User: The target is an ankyrin repeat domain-containing protein from Bacteroidota, possibly just one domain of it. What is its binding site like?

Expert: It is built mainly from helices and loops, and mixes charged side chains with aromatic and aliphatic ones.

User: Here is the target: MKRSQFIKGLGLGASALVVAPNTILGQEDKPAPYQKDIVQQFVGAGHRDLDKVKELLAEFPNLIYSSHDWGNGDFETAIGAGGHVGFKEMVNFLIDAGARPTLHALTMLGKTDLVKPVLEAYPQMLNTLGPHGFTFLHHAQRGKEDAAELLAYFESKGMKEIKIALK

And here is the starting minibinder, 81 residues long: RKRRKTDFKLNPKLSPAEVYDEMMEFMNELAKEFKQEAKELLESEDFSEEERKEIEAEYSREIDELDFQYLKQFDPFQAAK

Predicted structure:
Amino acid sequence: MKRSQFIKGLGLGASALVVAPNTILGQEDKPAPYQKDIVQQFVGAGHRDLDKVKELLAEFPNLIYSSHDWGNGDFETAIGAGGHVGFKEMVNFLIDAGARPTLHALTMLGKTDLVKPVLEAYPQMLNTLGPHGFTFLHHAQRGKEDAAELLAYFESKGMKEIKIALK
Amino acid sequence: RKRRKTDFKLNPKLSPAEVYDEMMEFMNELAKEFKQEAKELLESEDFSEEERKEIEAEYSREIDELDFQYLKQFDPFQAAK
């Protein structure tokens, strides 16, 4: 593929080159929001690309707290992405880097002593959904051997669905 | 413009968990192909730093779009019938 043909073939992807005009000088105290494309790249990388996650955090450290809306309120964090794909190294890295763990990601890691007490105290939370509508049962399945105890727990509660469509 | 193998076909005998496993394996292989293609392109010429960032961002967006399409469209009961 020739360089010029590839760049023209990707012409719709010029968002990284867009520079918003700077119309306020000298006195502004309100920092700009992170660009949505950068947040999306960070969250998307949470599914499989630990090197990209590290690269983006080095440049934009507060991405560790970010969430991306894939559409119609399907919000995902990078740690949530690692959670539903079963990417244990990603989830552990993000926790160590300061990301907020979710009950679903902790379920995938097999953290029974952190997850079960919360679900016993608030049983209605058994029905809460992770990214894309993935359930606690799904996350326990992604944890494999590490989450075997939580898998049995969710099965004992009668859970059978791995995904429920978000609305 | 060349169309990749982006079609994932459901095996109707698989459980929902097994369908998820096969879907993710398919998507992981596609992502590896995209990253290798980006690497080969970036090695084929002396791109500017701006051009390099744009190329990498575009391949990342393509991977993210495929992930979203399959994750959003995943139906655990389609494999059963």
């Amino acid at each position: 593929m020739k360089r010029s043909q590839f760049i023209k073939g990707l012409g719709l992807g010029a968002s990284a080159l867009v520079v918003a005009p700077n119309t306020i000088l000298g006195q502004e105290d309100k920092p700009a929001p992170y660009q949505k494309d950068i947040v999306q790249q960070f969250v998307g990388a949470g599914h499989r690309d630990l090197d990209k996650v590290k690269e983006l955090l080095a440049e934009f450290p507060n991405l560790i707290y970010s969430s991306h809306d894939w559409g119609n309120g399907d919000f995902e964090t990078a740690i949530g992405a690692g959670g539903h794909v079963g990417f244990k190294e990603m989830v552990n890295f993000l926790i160590d880097a300061g990301a907020r763990p979710t009950l679903h990601a902790l379920t995938m890691l097999g953290k029974t002593d952190l997850v079960k007490p919360v679900l016993e105290a608030y049983p209605q939370m058994l029905n809460t959904l992770g990214p894309h509508g993935f359930t606690f049962l799904h996350h326990a399945q992604r944890g494999k051997e590490d989450a075997a105890e939580l898998l049995a727990y969710f099965e004992s509660k009668g859970m059978k669905e791995i995904k429920i469509a978000l609305k | 413009r060349k169309r990749r193998k982006t079609d994932f076909k459901l095996n109707p005998k698989l459980s929902p968990a097994e369908v998820y496993d096969e879907m993710m394996e398919f998507m992981n292989e596609l992502a590896k192909e995209f990253k290798q293609e980006a690497k080969e392109l970036l090695e084929s010429e002396d791109f500017s730093e701006e051009e390099r960032k744009e190329i990498e961002a575009e391949y990342s967006r393509e991977i993210d779009e495929l992930d979203f399409q399959y994750l959003k469209q995943f139906d655990p009961f389609q494999a059963a019938k």

Expert: The binder meets the target mostly through two helices. Every structure and effect described here is predicted by a model, with no binding measurements behind it. Each design is compared with the template, the best design so far.

User: What happens with R to H at position 61 and I to E at position 63?

Expert: In the binder's second helix, R61 forms a salt bridge with target D37, and I63 grazes target R48. The pair is predicted to be strongly deleterious. No reliable binding arrangement emerges. Losing the salt bridge may matter, but the two mutations cannot be separated.

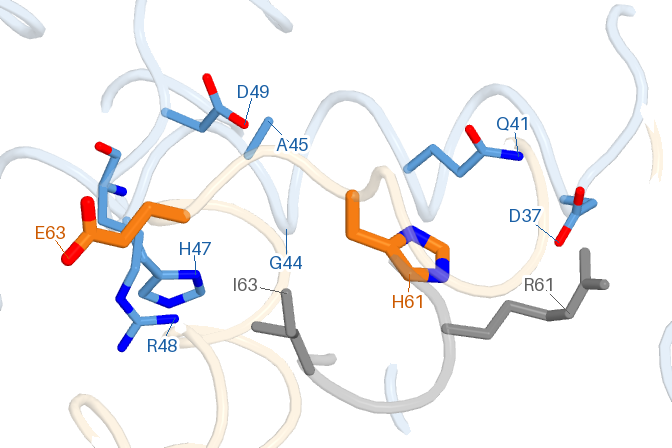
R61H and I63E laid onto the template's pose near target D37 and R48, with old side chains gray, new ones orange and target residues blue. Each close-up shows one of several predicted models, with close polar atoms joined by dashes; some don't hold up in repeat predictions, and the text doesn't count them.

User: And D to H at position 67?

Expert: D67, on the same helix, pairs with target R48. The prediction is deleterious. Histidine rests against target H47 instead, and although binder D64 takes over the salt bridge, binder N28 and A31 lose R48. An acid here probably helps position that arginine.

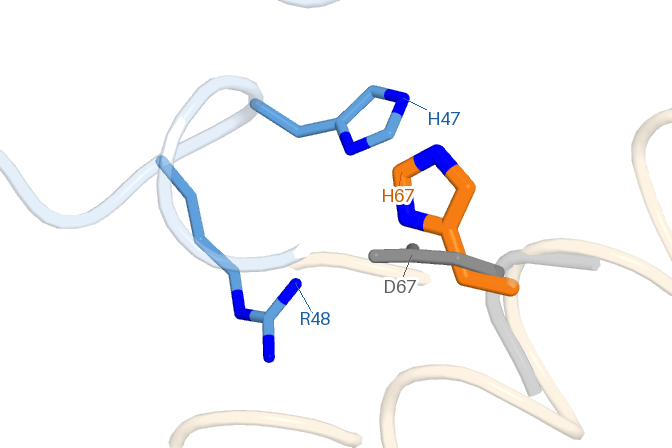
D67H beside target H47 and R48.

User: What about D to L at position 46 with S to V at position 48?

Expert: Both lie in the binder's loop between the helices, without stable target contacts. Together they are predicted to be deleterious. The binder shifts, L46 makes a backbone hydrogen bond to target R3, and V48 brushes it. These contacts do not explain the loss.

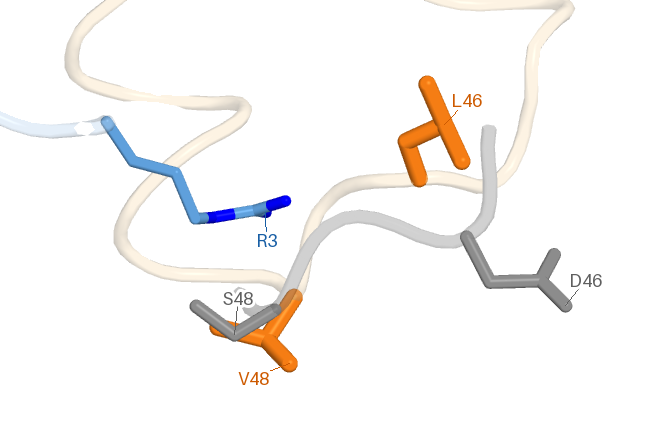
D46L and S48V near target R3.

User: A to E at position 17?

Expert: A17, in the first helix, lightly touches target Q141, R142 and I162. This mutation is predicted to be neutral, so it is not kept. Glutamate lies against Q141 and forms a salt bridge with R142, perhaps too exposed to add much.

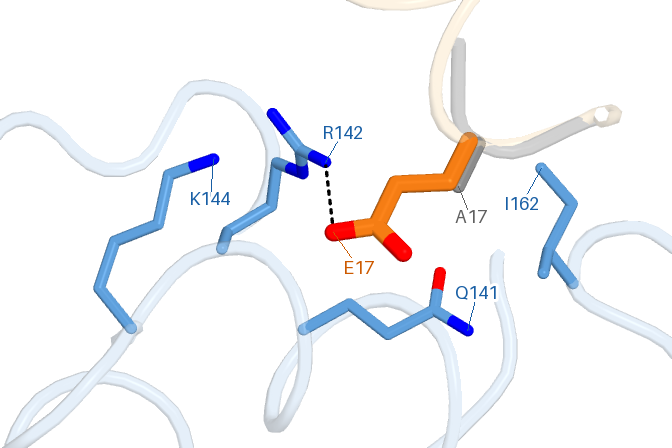
A17E with target Q141, R142, K144 and I162.

User: How about Y to D at position 20 plus E to Q at position 45?

Expert: Y20, in the first helix, hydrogen-bonds to target H84, including its backbone, and sits against F134, H138 and R142. E45, in the loop, touches target R3. A strongly deleterious effect is predicted. The model cannot place the binder with confidence. Removing the well-nested ring is the likelier cause, though it is not isolated.

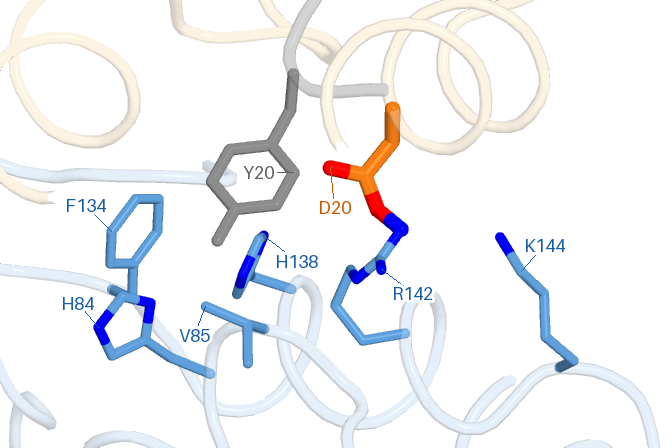
Y20D among target H84, F134, H138 and R142.

User: D to W at position 46, on its own?

Expert: D46 has no lasting contact with the target. Tryptophan is predicted to be deleterious. It leans on target R3 and adds a backbone hydrogen bond to it, so contacts again give no explanation. The loop may prefer a small polar residue.

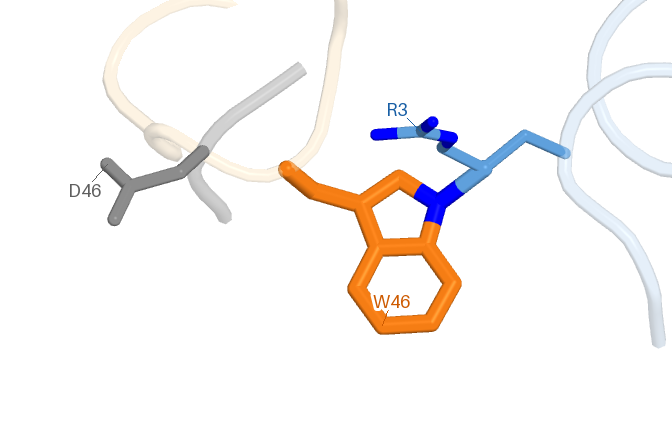
D46W next to target R3.

User: And D to Y at position 46, with E to V at position 62?

Expert: D46 is largely free of the target, while E62, in the second helix, just reaches target L10. The combination is predicted to be strongly deleterious. No dependable pose results. That fits a loop that disfavors bulky hydrophobic residues, but valine, a poor helix former, could contribute.

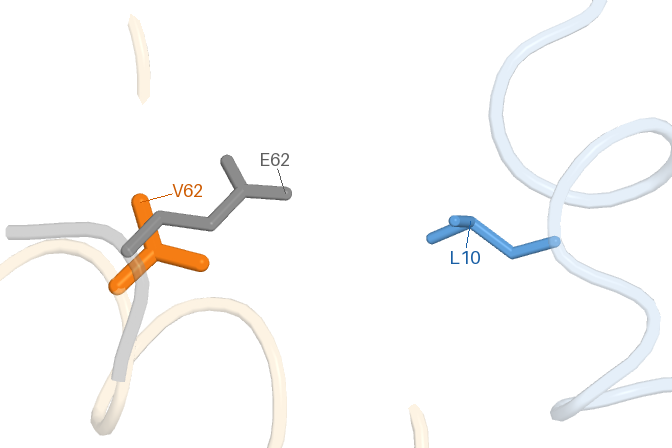
E62V near target L10.

User: What do E to Y at position 51 and Y to V at position 59 do?

Expert: In the second helix, E51 forms a salt bridge with target R3, and Y59 rests on target F6. The predicted effect is neutral, and the template stays. Neither replacement holds a target contact. Binder A17 gains a backbone hydrogen bond to target R142, while binder L71 leaves target F134. The original contacts with R3 and F6 appear dispensable.

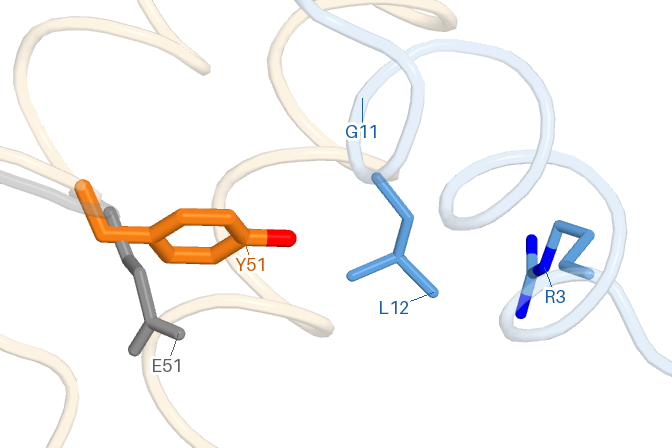
E51Y with target R3, G11 and L12.

User: N to K at position 28?

Expert: N28, in the first helix, hydrogen-bonds to target R48. Lysine is predicted to be strongly deleterious. The complex has no convincing arrangement, plausibly because a positive charge beside the arginine replaces a hydrogen bond with repulsion.

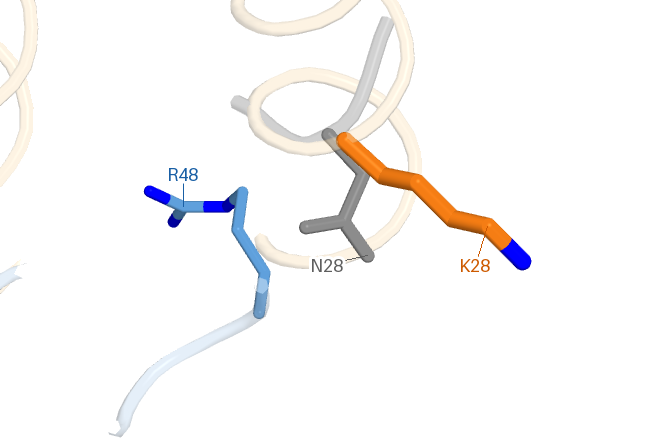
N28K beside target R48.

User: P to E at position 16, together with A to T at position 57?

Expert: P16, early in the first helix, lies against target I162, and A57, in the second, skims target Q41. The design comes out as deleterious in the prediction. E16 still meets I162, and T57 grazes target D37 and Q41. Binder L71 loses target F134, but that also happens in a neutral design, so the cause is unclear.

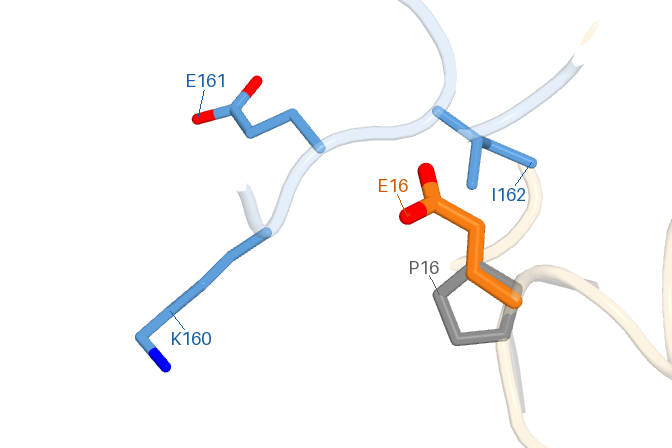
P16E near target K160, E161 and I162.

User: What of D to E at position 64 and F to W at position 68?

Expert: These residues, a turn apart on the second helix, both press against target W70. Changing them is predicted to be strongly deleterious. The binder finds no trustworthy placement. Both side chains grow, so crowding around W70 is a reasonable guess.

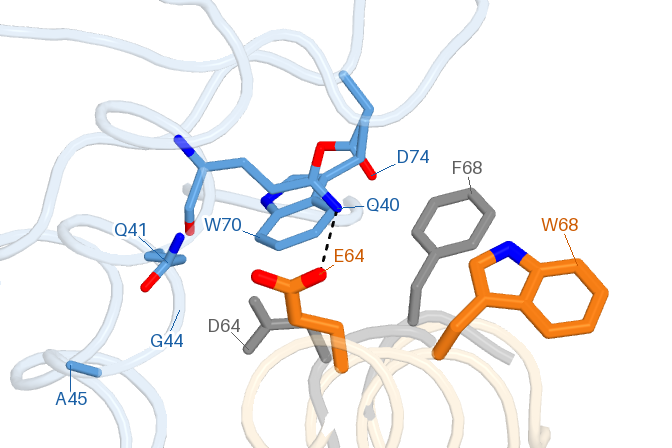
D64E and F68W around target Q40, G44, W70 and D74.

User: R to K at position 61 with D to T at position 64?

Expert: R61 pairs with target D37, and D64 touches target W70. These mutations are predicted to be deleterious. Lysine keeps the salt bridge and threonine contacts target G44 and W70, but the binder moves and its L71 loses target F134. Shorter reach at 61 or a branched side chain at 64 might disturb the fit.

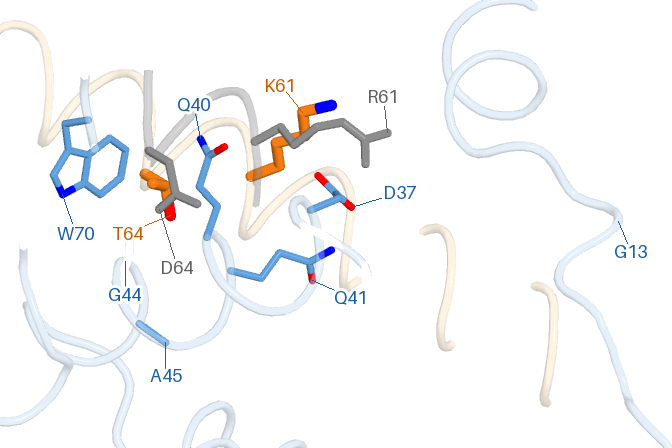
R61K and D64T with target D37, G44 and W70.

User: N to S at position 28?

Expert: Here again the starting contact is asparagine's hydrogen bond to target R48. For serine, the predicted outcome is deleterious. It hardly reaches R48 and is probably too short for that bond, though it avoids lysine's charge clash.

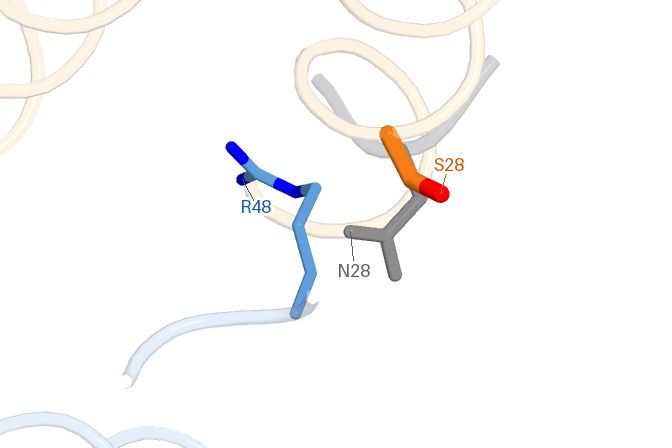
N28S beside target R48.

User: F to M at position 68?

Expert: F68 rests against target W70. Methionine is predicted to be beneficial, and this design becomes the template. M68 touches both W70 and target H132, while binder K72 gains a salt bridge with target D74 and a hydrogen bond to the backbone of G71. A flexible hydrophobic chain probably fits between these rings better than a rigid aromatic one.

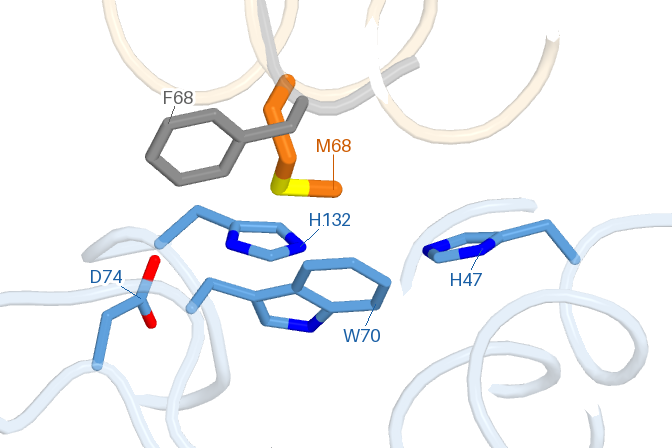
F68M among target H47, W70, D74 and H132.

User: What about D to N at position 64 with D to H at position 67?

Expert: In this template, D64 hydrogen-bonds to target Q40 and touches W70, and D67 pairs with target R48. The model predicts a deleterious effect. N64 keeps only W70, and H67 hydrogen-bonds to target H47 and R48. Binder K72 loses its new contacts, and binder L71 leaves target H84. Since D67H is also deleterious alone, the missing salt bridge is the main suspect.

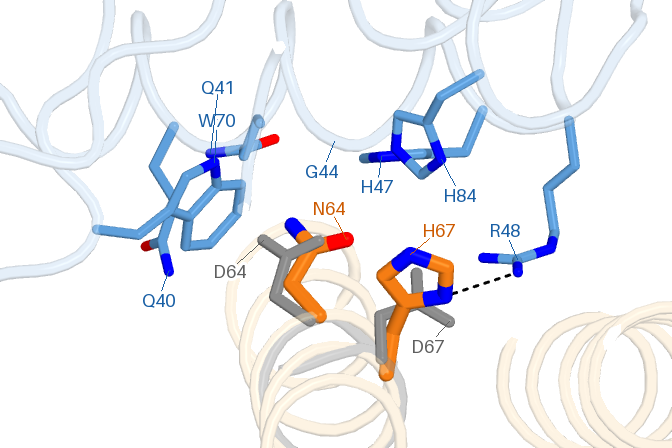
D64N and D67H with target Q40, H47, R48 and W70.

User: Y to V at position 20 and D to S at position 67?

Expert: Y20 hydrogen-bonds to target H84 amid F134, H138 and R142, while D67 holds target R48. Replacing both is predicted to be strongly deleterious. The pose changes, V20 touches only target R142 and I162, and S67 scarcely meets R48, which also loses binder N28. Two likely anchors go at once, so their shares are unknown.

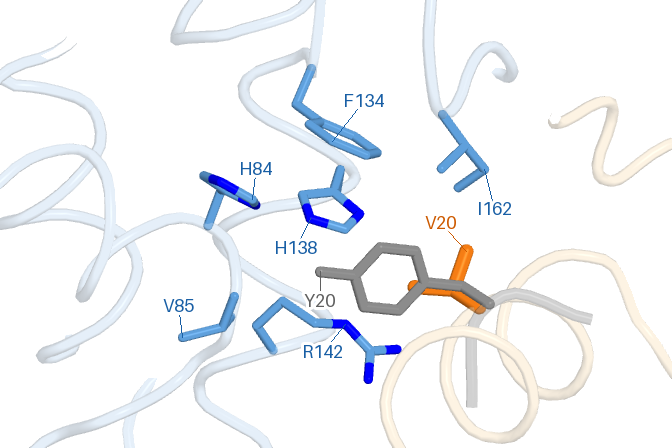
Y20V with target H84, F134, H138, R142 and I162.

User: And D to N at position 64 with P to A at position 76?

Expert: D64 contacts target Q40 and W70, and P76, late in the second helix, sits against target I162. This pair is predicted to be beneficial and is carried forward. N64 retains W70, while A76 has no stable target contact. The binder shifts, and its L71 trades a backbone hydrogen bond to target K163 for packing against it. Binder D75 gains a salt bridge with K163, and Q78 hydrogen-bonds to its backbone. Removing proline may let the helix end settle there, but neither mutation is tested alone.

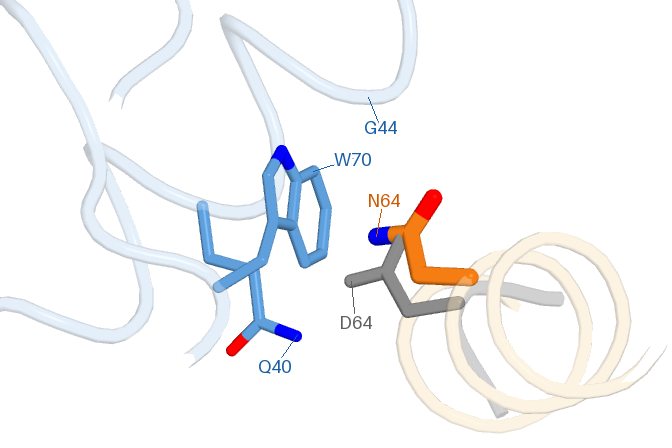
D64N, with the old binder laid onto the new pose, near target Q40, G44 and W70.

User: Which design is best overall?

Expert: The one carrying D64N, F68M and P76A. It is predicted to be far better than the start, with a confidently modelled interface.

Its sequence is: RKRRKTDFKLNPKLSPAEVYDEMMEFMNELAKEFKQEAKELLESEDFSEEERKEIEAEYSREINELDMQYLKQFDAFQAAK

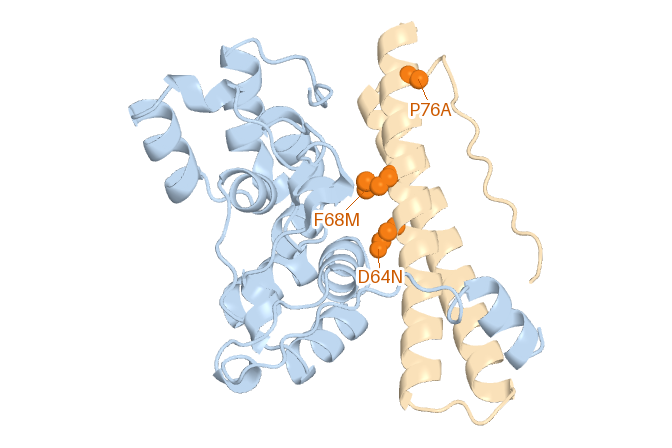
The final complex, with the target pale blue, the binder pale orange and side chains that differ from the start as orange spheres.

User: So what does this target want from a binder?

Expert: The predictions favor an asparagine at binder position 28 and an acid at 67, both engaging target R48, and a flexible hydrophobic methionine at 68 against target W70 and H132. With evidence only from paired mutations, they also favor tyrosine at 20 by target H84, arginine at 61 facing target D37, and asparagine at 64 combined with alanine at 76. In that arrangement, binder L71, F74, D75 and Q78 gather around target K163.

They disfavor lysine or serine at 28, loss of the acid at 67, enlarging 64 and 68 together, and bulky hydrophobic residues at 46. Extra contacts with target R3, or a salt bridge from position 17 to target R142, bring no predicted gain.